The starting design is an antibody Fv, a paired VH and VL, set against a type II toxin-antitoxin system PemK/MazF family toxin from Campylobacter upsaliensis.

Target sequence: MILTRQGEIWLVNFYPSVGSEIQKLRPAVIVDDDSLATKMQNIRFIIPITSWRDKFDKHKAFIKIDSNQANGLSNTSAFSIKQAKYASLTRFHKKIGFVEQDLIIKLHERFIYFLNPYLKIVDSRFN

Starting design: VH: QVQLQQSDAELVKPGASVKISCKASGYTFTDDEMHWAKQKPEQGLEWIGYIDPDDGEAKYNEKFKGKATLTADKSSSTAYMQLNSLTSEDSAVYFCKRDSTLHWGQGTTLTVSS VL: DIQMTQSPASLSVSVGETVTITCRASENVRYTLAWYQQKQGKSPQLLVYAIDILADGVPSRFSGSGSGTQYSLKINSLQSEDFGSYYCQHNPGDLITFGGGTRLEIK

Co-folded model of the target and the binder:
């Protein structure tokens, strides 16, 4: 049984292993609501994290994150918003860190932008 | 079923240029970065750089800037590394390597000899 | 650039012995540390990634450990097929650094 929380960053296998093929694990952040996640299905909604590249600057599909002790990332990175997906907990290998709720809200807003750019998220902490 | 097939060994003279190829199969070539590494006889591995086959953007180890040029041809699913102004210090085995799955090519031996 | 210092440079051991190879990084490499095995004339093959996760098909006699700047590869009960060269690697996704290698020879 793997216990997971929104905001945790895990090393995740995004591809099934077939024969001798070895897939590199990639960091990803859990972004779905904890209370709505079902343990019987053992899935979470994640956004992959990749190394930062200058071409991502001002690109809506990417959000920059600097590495630090709390998030456990090894270099300046980017959330790849358009690559968000559900993944089985069986693909989760190691928790390496977490991000704060302010960043999770930003990720939600950017994901919502791609679904319907006319929707807005109200952060109840400031209202 | 992922395969990275590199071009045959090369014997070249000092001052020449050489172009080593790495043909990918078993995956979508443009979905993953291709790295290159150098290994001199009985020595360790050095990273040269990578290329993103989707947009042709390359990044280099500072040591190899000006020595190596990385390119990719989407239509043939082939990555290339050109080495310029060859000297005996460039004699080595060169490997291509897929970033995400850590698959390696078989190596291409380059011998620079007068 | 991160420097990876690997030790020992070479080691002669007998089948059945336990071997530990170490890798010291010039700064904290967090989870992006891997170990490769290279047999003579062959491409490197992944043994361990993310410090301590065994690659698929790697025997359980191999294990990785470490944190911060100090990492180790351990081979319990060495087998004759384990001889060759071993490399640590730092791969954060853009700048790759290899250790200098350890040649493991059978006594």
């Amino acid at each position: 049984m793997i216990l997971t929380r929104q905001g945790e960053i895990w090393l995740v296998n995004f591809y099934p292993s077939v024969g001798s093929e070895i897939q590199k694990l990639r960091p990803a952040v859990i972004v779905d609501d904890d209370s709505l996640a079902t343990k019987m299905q053992n899935i979470r909604f994640i956004i992959p994290i990749t190394s930062w590249r200058d071409k991502f600057d001002k690109h809506k599909a990417f959000i920059k994150i600097d590495s630090n002790q709390a998030n456990g990332l090894s270099n300046t990175s980017a959330f790849s918003i358009k690559q968000a997906k559900y993944a089985s907990l069986t693909r989760f290998h190691k928790k390496i860190g977490f991000v704060e709720q302010d960043l999770i809200i930003k990720l939600h807003e950017r994901f919502i932008y791609f679904l319907n750019p006319y929707l807005k998220i109200v952060d109840s902490r400031f209202n | 079923q992922v395969q990275l097939q590199q071009s045959d060994a090369e014997l070249v003279k000092p001052g020449a240029s050489v172009k080593i190829s790495c043909k990918a199969s078993g995956y979508t070539f443009t979905d993953d970065e291709m790295h290159w590494a150098k290994q001199k006889p009985e020595q360790g591995l050095e990273w040269i750089g990578y290329i993103d086959p989707d947009d042709g953007e390359a990044k280099y180890n500072e040591k190899f800037k000006g020595k190596a040029t990385l390119t990719a041809d989407k239509s043939s699913s082939t990555a290339y590394m050109q080495l310029n102004s060859l000297t005996s210090e460039d004699s080595a085995v060169y490997f291509c390597k897929r970033d995400s799955t850590l698959h390696w090519g078989q190596g291409t031996t380059l011998t620079v000899s007068s | 650039d991160i420097q990876m210092t690997q030790s020992p440079a070479s080691l002669s051991v007998s089948v059945g012995e336990t071997v530990t190879i170490t890798c010291r990084a010039s700064e904290n490499v967090r989870y992006t540390l891997a170990w490769y095995q290279q047999k003579q004339g062959k491409s490197p093959q992944l043994l361990v990634y993310a410090i301590d996760i065994l690659a698929d098909g790697v025997p359980s006699r191999f294990s990785g450990s470490g944190s911060g700047t100090q990492y180790s590869l351990k081979i319990n009960s060495l087998q004759s097929e384990d001889f060759g060269s071993y490399y640590c690697q730092h791969n954060p996704g853009d700048l790759i650094t290899f250790g200098g290698g350890t040649r493991l020879e059978i006594k």

Residues are numbered sequentially along each chain, and antibody residues carry the label VH or VL. The VH side of the interface is mostly charged: VH Glu33, Asp52, Asp55 and Glu57 form salt bridges with target Arg53 and Lys55, while VH Asp99 pairs with target Lys24 and Arg26. On the other side, VL Tyr31 rests against target Leu11 and Ile96, and VL Tyr49 against target Leu25.

All structures here are computed, and every gain or loss of binding is a prediction rather than a measurement. Each design is built on, and compared with, the best so far, called the template.

The first design changes VH aspartate 52 to asparagine and VL arginine 30 to phenylalanine. It is predicted to diminish binding. VH Asp52 bridges to both target Arg53 and Lys55, which a neutral amide cannot do, and VL Arg30 lies against target Gly72. The mutant cannot be placed reliably, so its contacts are unknown and either mutation could be responsible.

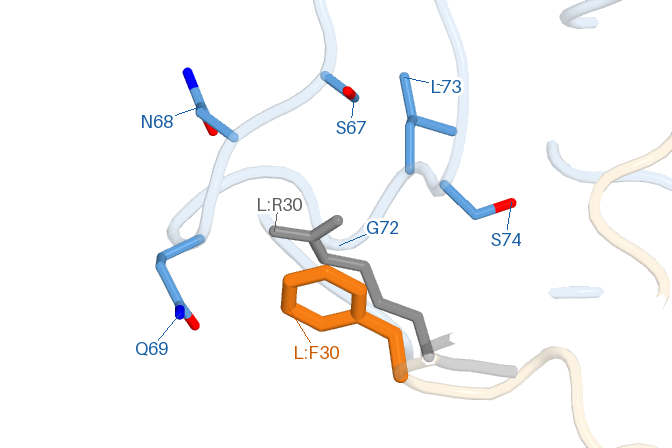
VL arginine 30 to phenylalanine near target Gly72, Leu73 and Ser74, with the old side chain gray, the new one orange and the target blue. Throughout, dashed lines are the polar contacts of just the one model drawn; only those that persist from model to model count as bonds in the text.

Changing VH glutamate 33 to aspartate and VH serine 100 to aspartate gives a predicted gain. The shorter acid at VH 33 keeps the salt bridge to target Arg53. VH Asp100 trades the serine's hydrogen bond to target Arg26 for contact with target Gln23 and Lys24. Extra negative charge plausibly suits this basic stretch, though the two mutations cannot be separated. This design becomes the template.

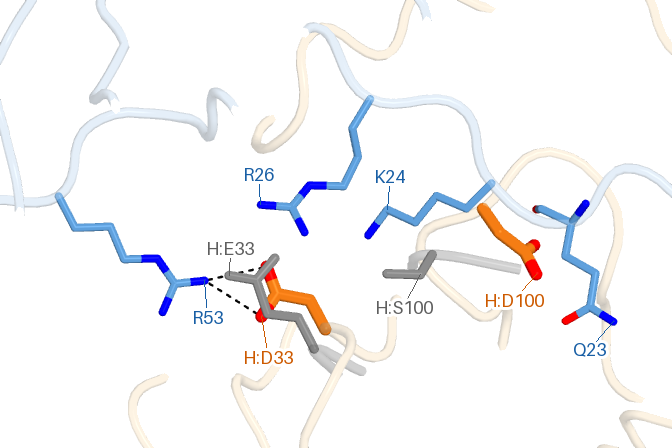
VH serine 100 to aspartate and glutamate 33 to aspartate, with target Gln23, Lys24, Arg26 and Arg53.

With VH aspartate 33 changed to threonine, predicted binding is essentially unchanged. The salt bridge to target Arg53 gives way to a glancing contact, but another appears between VH Asp54 and target Lys55. The acid at VH 33 seems dispensable, perhaps because neighboring acids compensate. The template stays.

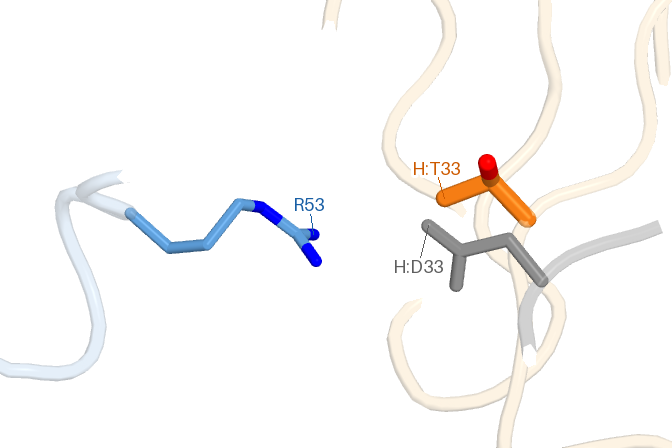
VH aspartate 33 to threonine beside target Arg53.

The next design combines VL arginine 30 to glutamate, tyrosine 31 to arginine and isoleucine 51 to threonine. The result is a large predicted loss. No dependable pose emerges, so only the old contacts offer clues. VL Ile51 only grazes target Lys94, whereas VL Tyr31 covers target Leu11 and Ile96. Putting a charge against those nonpolar residues is a likely cost, although the charge reversal at VL 30, beside target Gly72, may contribute.

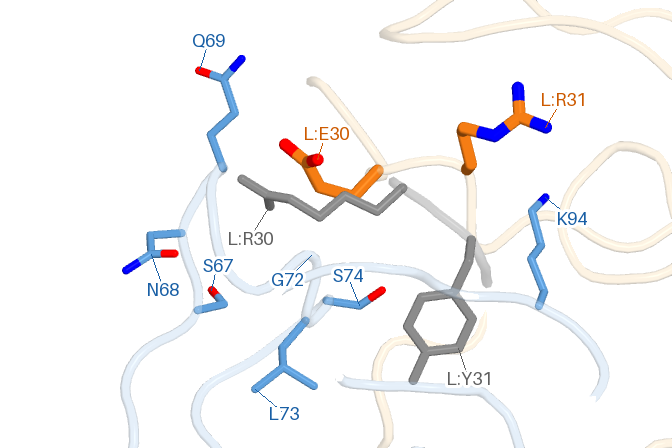
VL arginine 30 to glutamate and tyrosine 31 to arginine, laid onto the template's pose near target Gly72, Leu73, Ser74 and Lys94.

Together, VH aspartate 54 to lysine, VH glutamate 57 to aspartate and VL tyrosine 31 to tryptophan are predicted to boost binding. VH 54 has no lasting contact in either form, and VH 57 only brushes target Lys55. VL Trp31 keeps target Leu11 and Ile96, extends to target Pro27 and hydrogen bonds to the backbone of target Gly72. The larger ring is an appealing explanation, but it is not tested alone, and VH Tyr50 also gains contact with target Arg53. All three mutations enter the template.

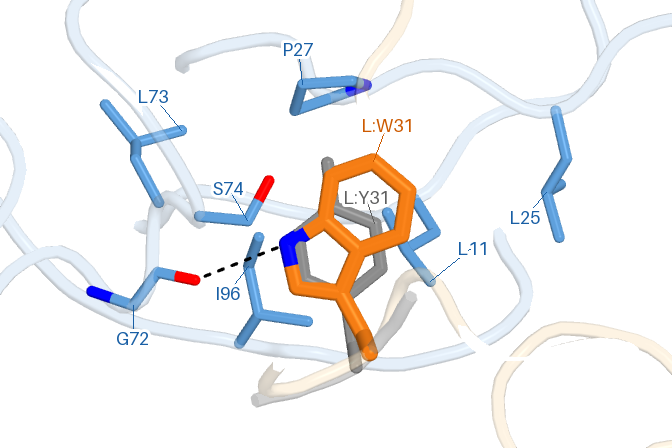
VL tyrosine 31 to tryptophan among target Leu11, Pro27, Gly72 and Ile96.

Mutating VH aspartate 55 to glutamine brings a predicted loss. The glutamine still touches target Lys55 but cannot form the aspartate's salt bridge, and VH Asp99 also loses its bridge to target Arg26. This single mutation suggests that the lysine needs an opposite charge, beyond simple contact.

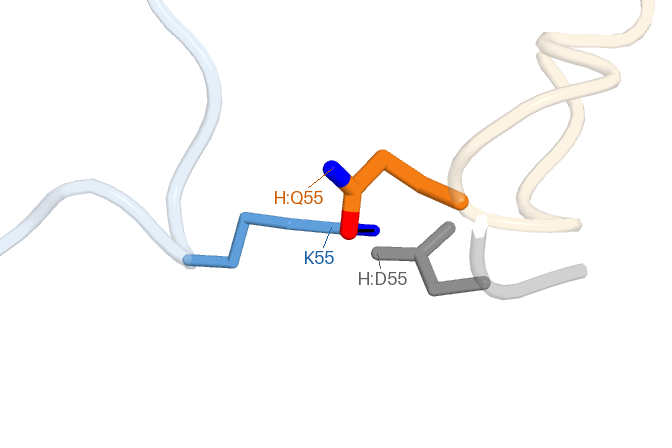
VH aspartate 55 to glutamine beside target Lys55.

VH tyrosine 50 to aspartate, paired with VL tryptophan 31 to glycine, is predicted to diminish binding sharply. In the template, VH Tyr50 lies along target Arg53 and hydrogen bonds to it, while VL Trp31 covers target Leu11, Pro27 and Ile96. Removing both rings probably strips away too much contact surface, but the mutant's placement is too uncertain to confirm this.

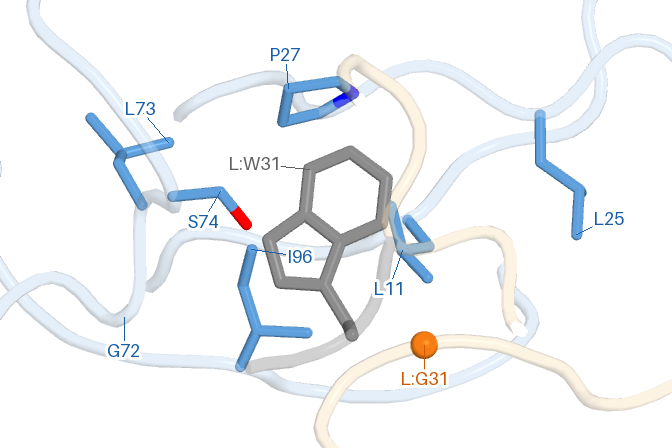
VL tryptophan 31 to glycine near target Leu11, Pro27 and Ile96.

Another design makes three mutations: VH aspartate 99 to tryptophan, VL aspartate 56 to glutamine and VL proline 92 to serine. Predicted binding falls. VH Trp99 leans on target Arg26 without the former salt bridge. VL Gln56 stays against target Glu21 but loses a hydrogen bond to target Ser20. VL Ser92 bonds to the backbone of target Ser74, giving up the proline's contacts with target Ser51 and Asn75. Any of these exchanges could account for the loss.

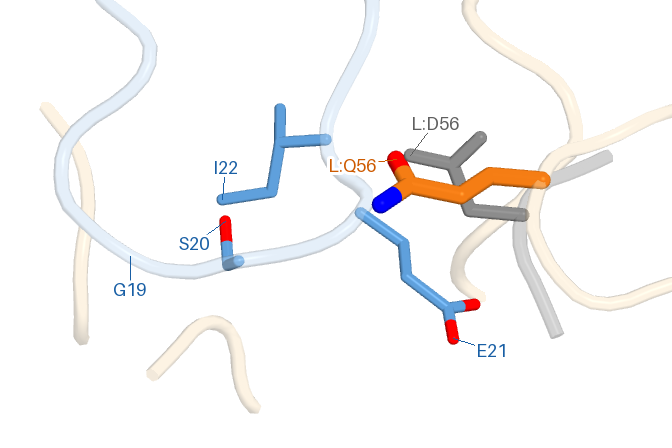
VL aspartate 56 to glutamine beside target Ser20 and Glu21.

VL alanine 55 to valine yields a predicted gain. Neither side chain makes sustained contact with the target, so the effect is probably indirect. Nearby VL Tyr49 gains a hydrogen bond to the backbone of target Leu25, and the bulkier valine may help position it. The valine joins the template.

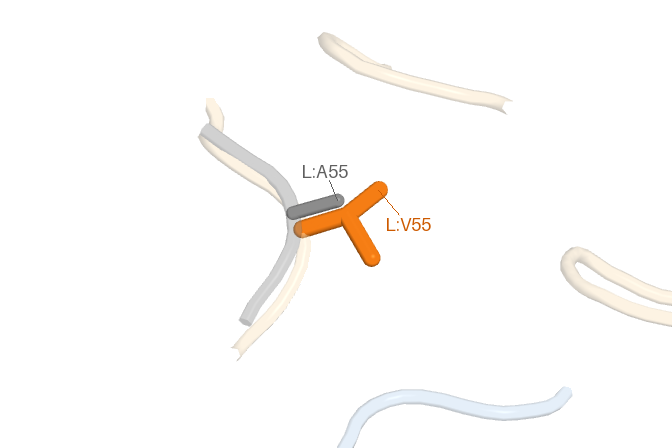
VL alanine 55 to valine, with no target residue near enough to be drawn.

Changing VH leucine 102 to phenylalanine and VL tyrosine 49 to serine leaves predicted binding about level. VH Phe102 meets target Gln23 as the leucine does. VL Ser49 keeps only a faint touch on target Leu25, losing the tyrosine's hydrogen bonds to that residue and to target Arg26. The contacts do not clearly explain why this is tolerated, and the template is retained.

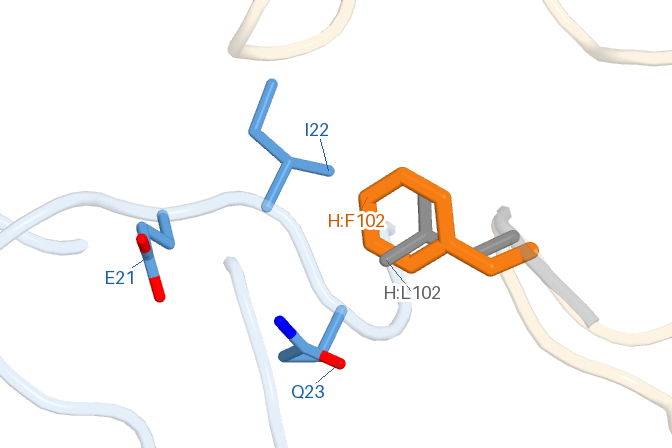
VH leucine 102 to phenylalanine beside target Glu21, Ile22 and Gln23.

VH leucine 102 to glycine is predicted to diminish binding. The side-chain contact with target Gln23 disappears, and neighboring VH Thr101 loses hydrogen bonds to the backbone of target Ile22 and Gln23. In this template, the leucine appears to help hold CDR-H3 against the target loop.

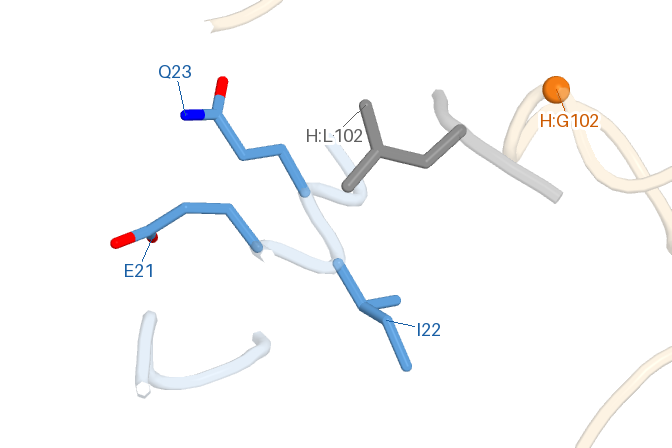
VH leucine 102 to glycine beside target Glu21, Ile22 and Gln23.

A predicted loss follows from combining VH aspartate 57 to methionine, VH aspartate 99 to glutamine and VL isoleucine 53 to phenylalanine. VH 57 lets go of target Lys55, and VH 99 loses its salt bridge to target Arg26. The pose shifts, and VL Phe53 meets target Leu25 and His93 instead of Lys94. The new nonpolar contact may be too little to repay the removal of two acids facing basic residues.

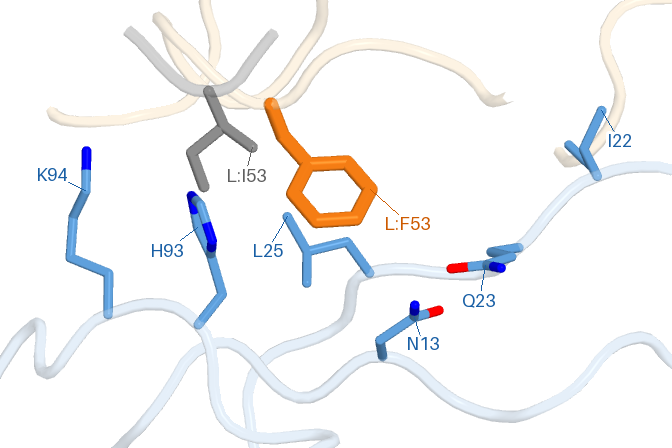
VL isoleucine 53 to phenylalanine near target Leu25, His93 and Lys94.

VH aspartate 52 to alanine, together with VL aspartate 52 to glutamate, is predicted to diminish binding. The VL glutamate preserves the salt bridge to target Lys94, while the VH alanine forfeits the one to target Lys55. The alanine is the likelier cause, in keeping with the earlier asparagine design, although neither mutation at VH 52 is tested alone.

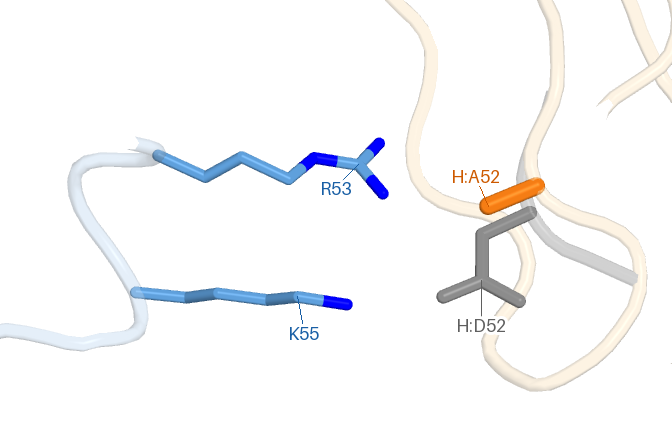
VH aspartate 52 to alanine near target Arg53 and Lys55.

VH leucine 102 to glycine returns, now with VL alanine 50 to valine, and the pair is predicted to boost binding. VH Gly102 again has no lasting contact. VL Val50 sits against target Leu25, replacing the alanine's backbone hydrogen bond to target Lys94. The pose shifts, bringing VH Val2 to target Gly19, and VH Tyr27 and Arg98 to target Val18. Because the glycine alone gives a predicted loss, the valine makes the difference, though it may rely on room or flexibility that the glycine provides. Both enter the template.

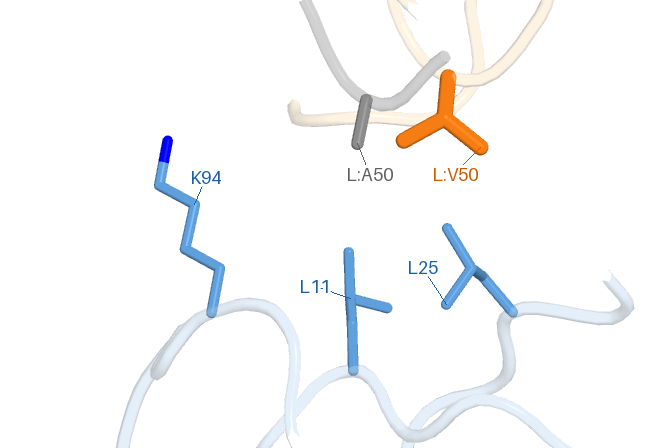
VL alanine 50 to valine near target Leu11, Leu25 and Lys94.

VL tyrosine 49 to glutamate produces a large predicted loss. In the shifted pose, the tyrosine lies against target Ile22 and Gln23 and hydrogen bonds to the latter's backbone. The glutamate scarcely reaches the target, and the new VH contacts with target Val18 and Gly19 vanish. Since the earlier design with serine here is tolerated, the cost may come from placing a charge among nonpolar residues, or from the new pose depending more on the ring.

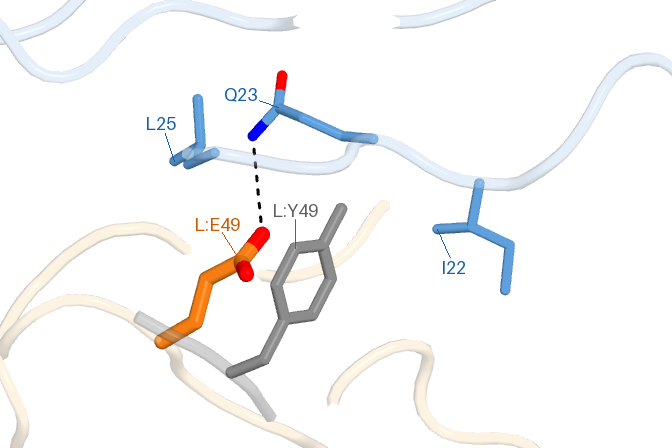
VL tyrosine 49 to glutamate near target Ile22, Gln23 and Leu25.

The best design is therefore the template carrying VH Asp33, Lys54, Asp57, Asp100 and Gly102 with VL Trp31, Val50 and Val55. It has a confidently modelled interface and a large predicted gain over the start.

Final design: VH: QVQLQQSDAELVKPGASVKISCKASGYTFTDDDMHWAKQKPEQGLEWIGYIDPKDGDAKYNEKFKGKATLTADKSSSTAYMQLNSLTSEDSAVYFCKRDDTGHWGQGTTLTVSS VL: DIQMTQSPASLSVSVGETVTITCRASENVRWTLAWYQQKQGKSPQLLVYVIDILVDGVPSRFSGSGSGTQYSLKINSLQSEDFGSYYCQHNPGDLITFGGGTRLEIK

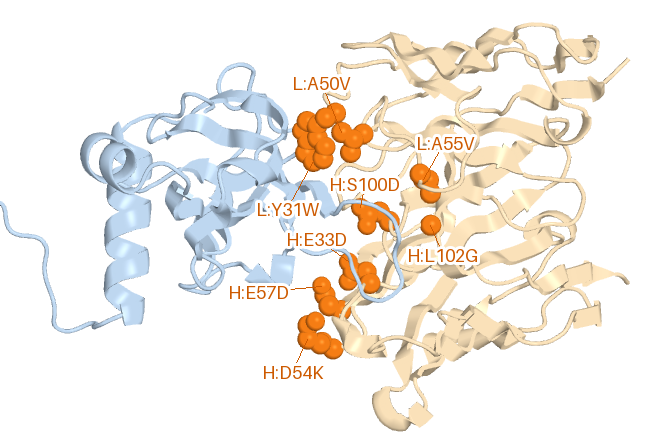
The final complex, with the target pale blue, the binder pale orange and side chains that differ from the start as orange spheres.

Against this target, the predictions favor acids facing the basic residues: aspartates at VH 52 and 55 for target Lys55, and at VH 99 and 100 near target Arg26. Target Arg53 is met by VH Tyr50 and the more replaceable VH Asp33. The nonpolar surface favors a large aromatic at VL 31 over target Leu11, Pro27 and Ile96, valines at VL 50 and 55 by target Leu25 and Ile22, and, in the final pose, tyrosine at VL 49 along target Ile22 and Gln23. The predictions argue against neutralizing the acids at target Lys55, putting a charge at VL 31 or 49, removing the rings at VH 50 and VL 31 together, or using glycine at VH 102 without the accompanying VL Val50.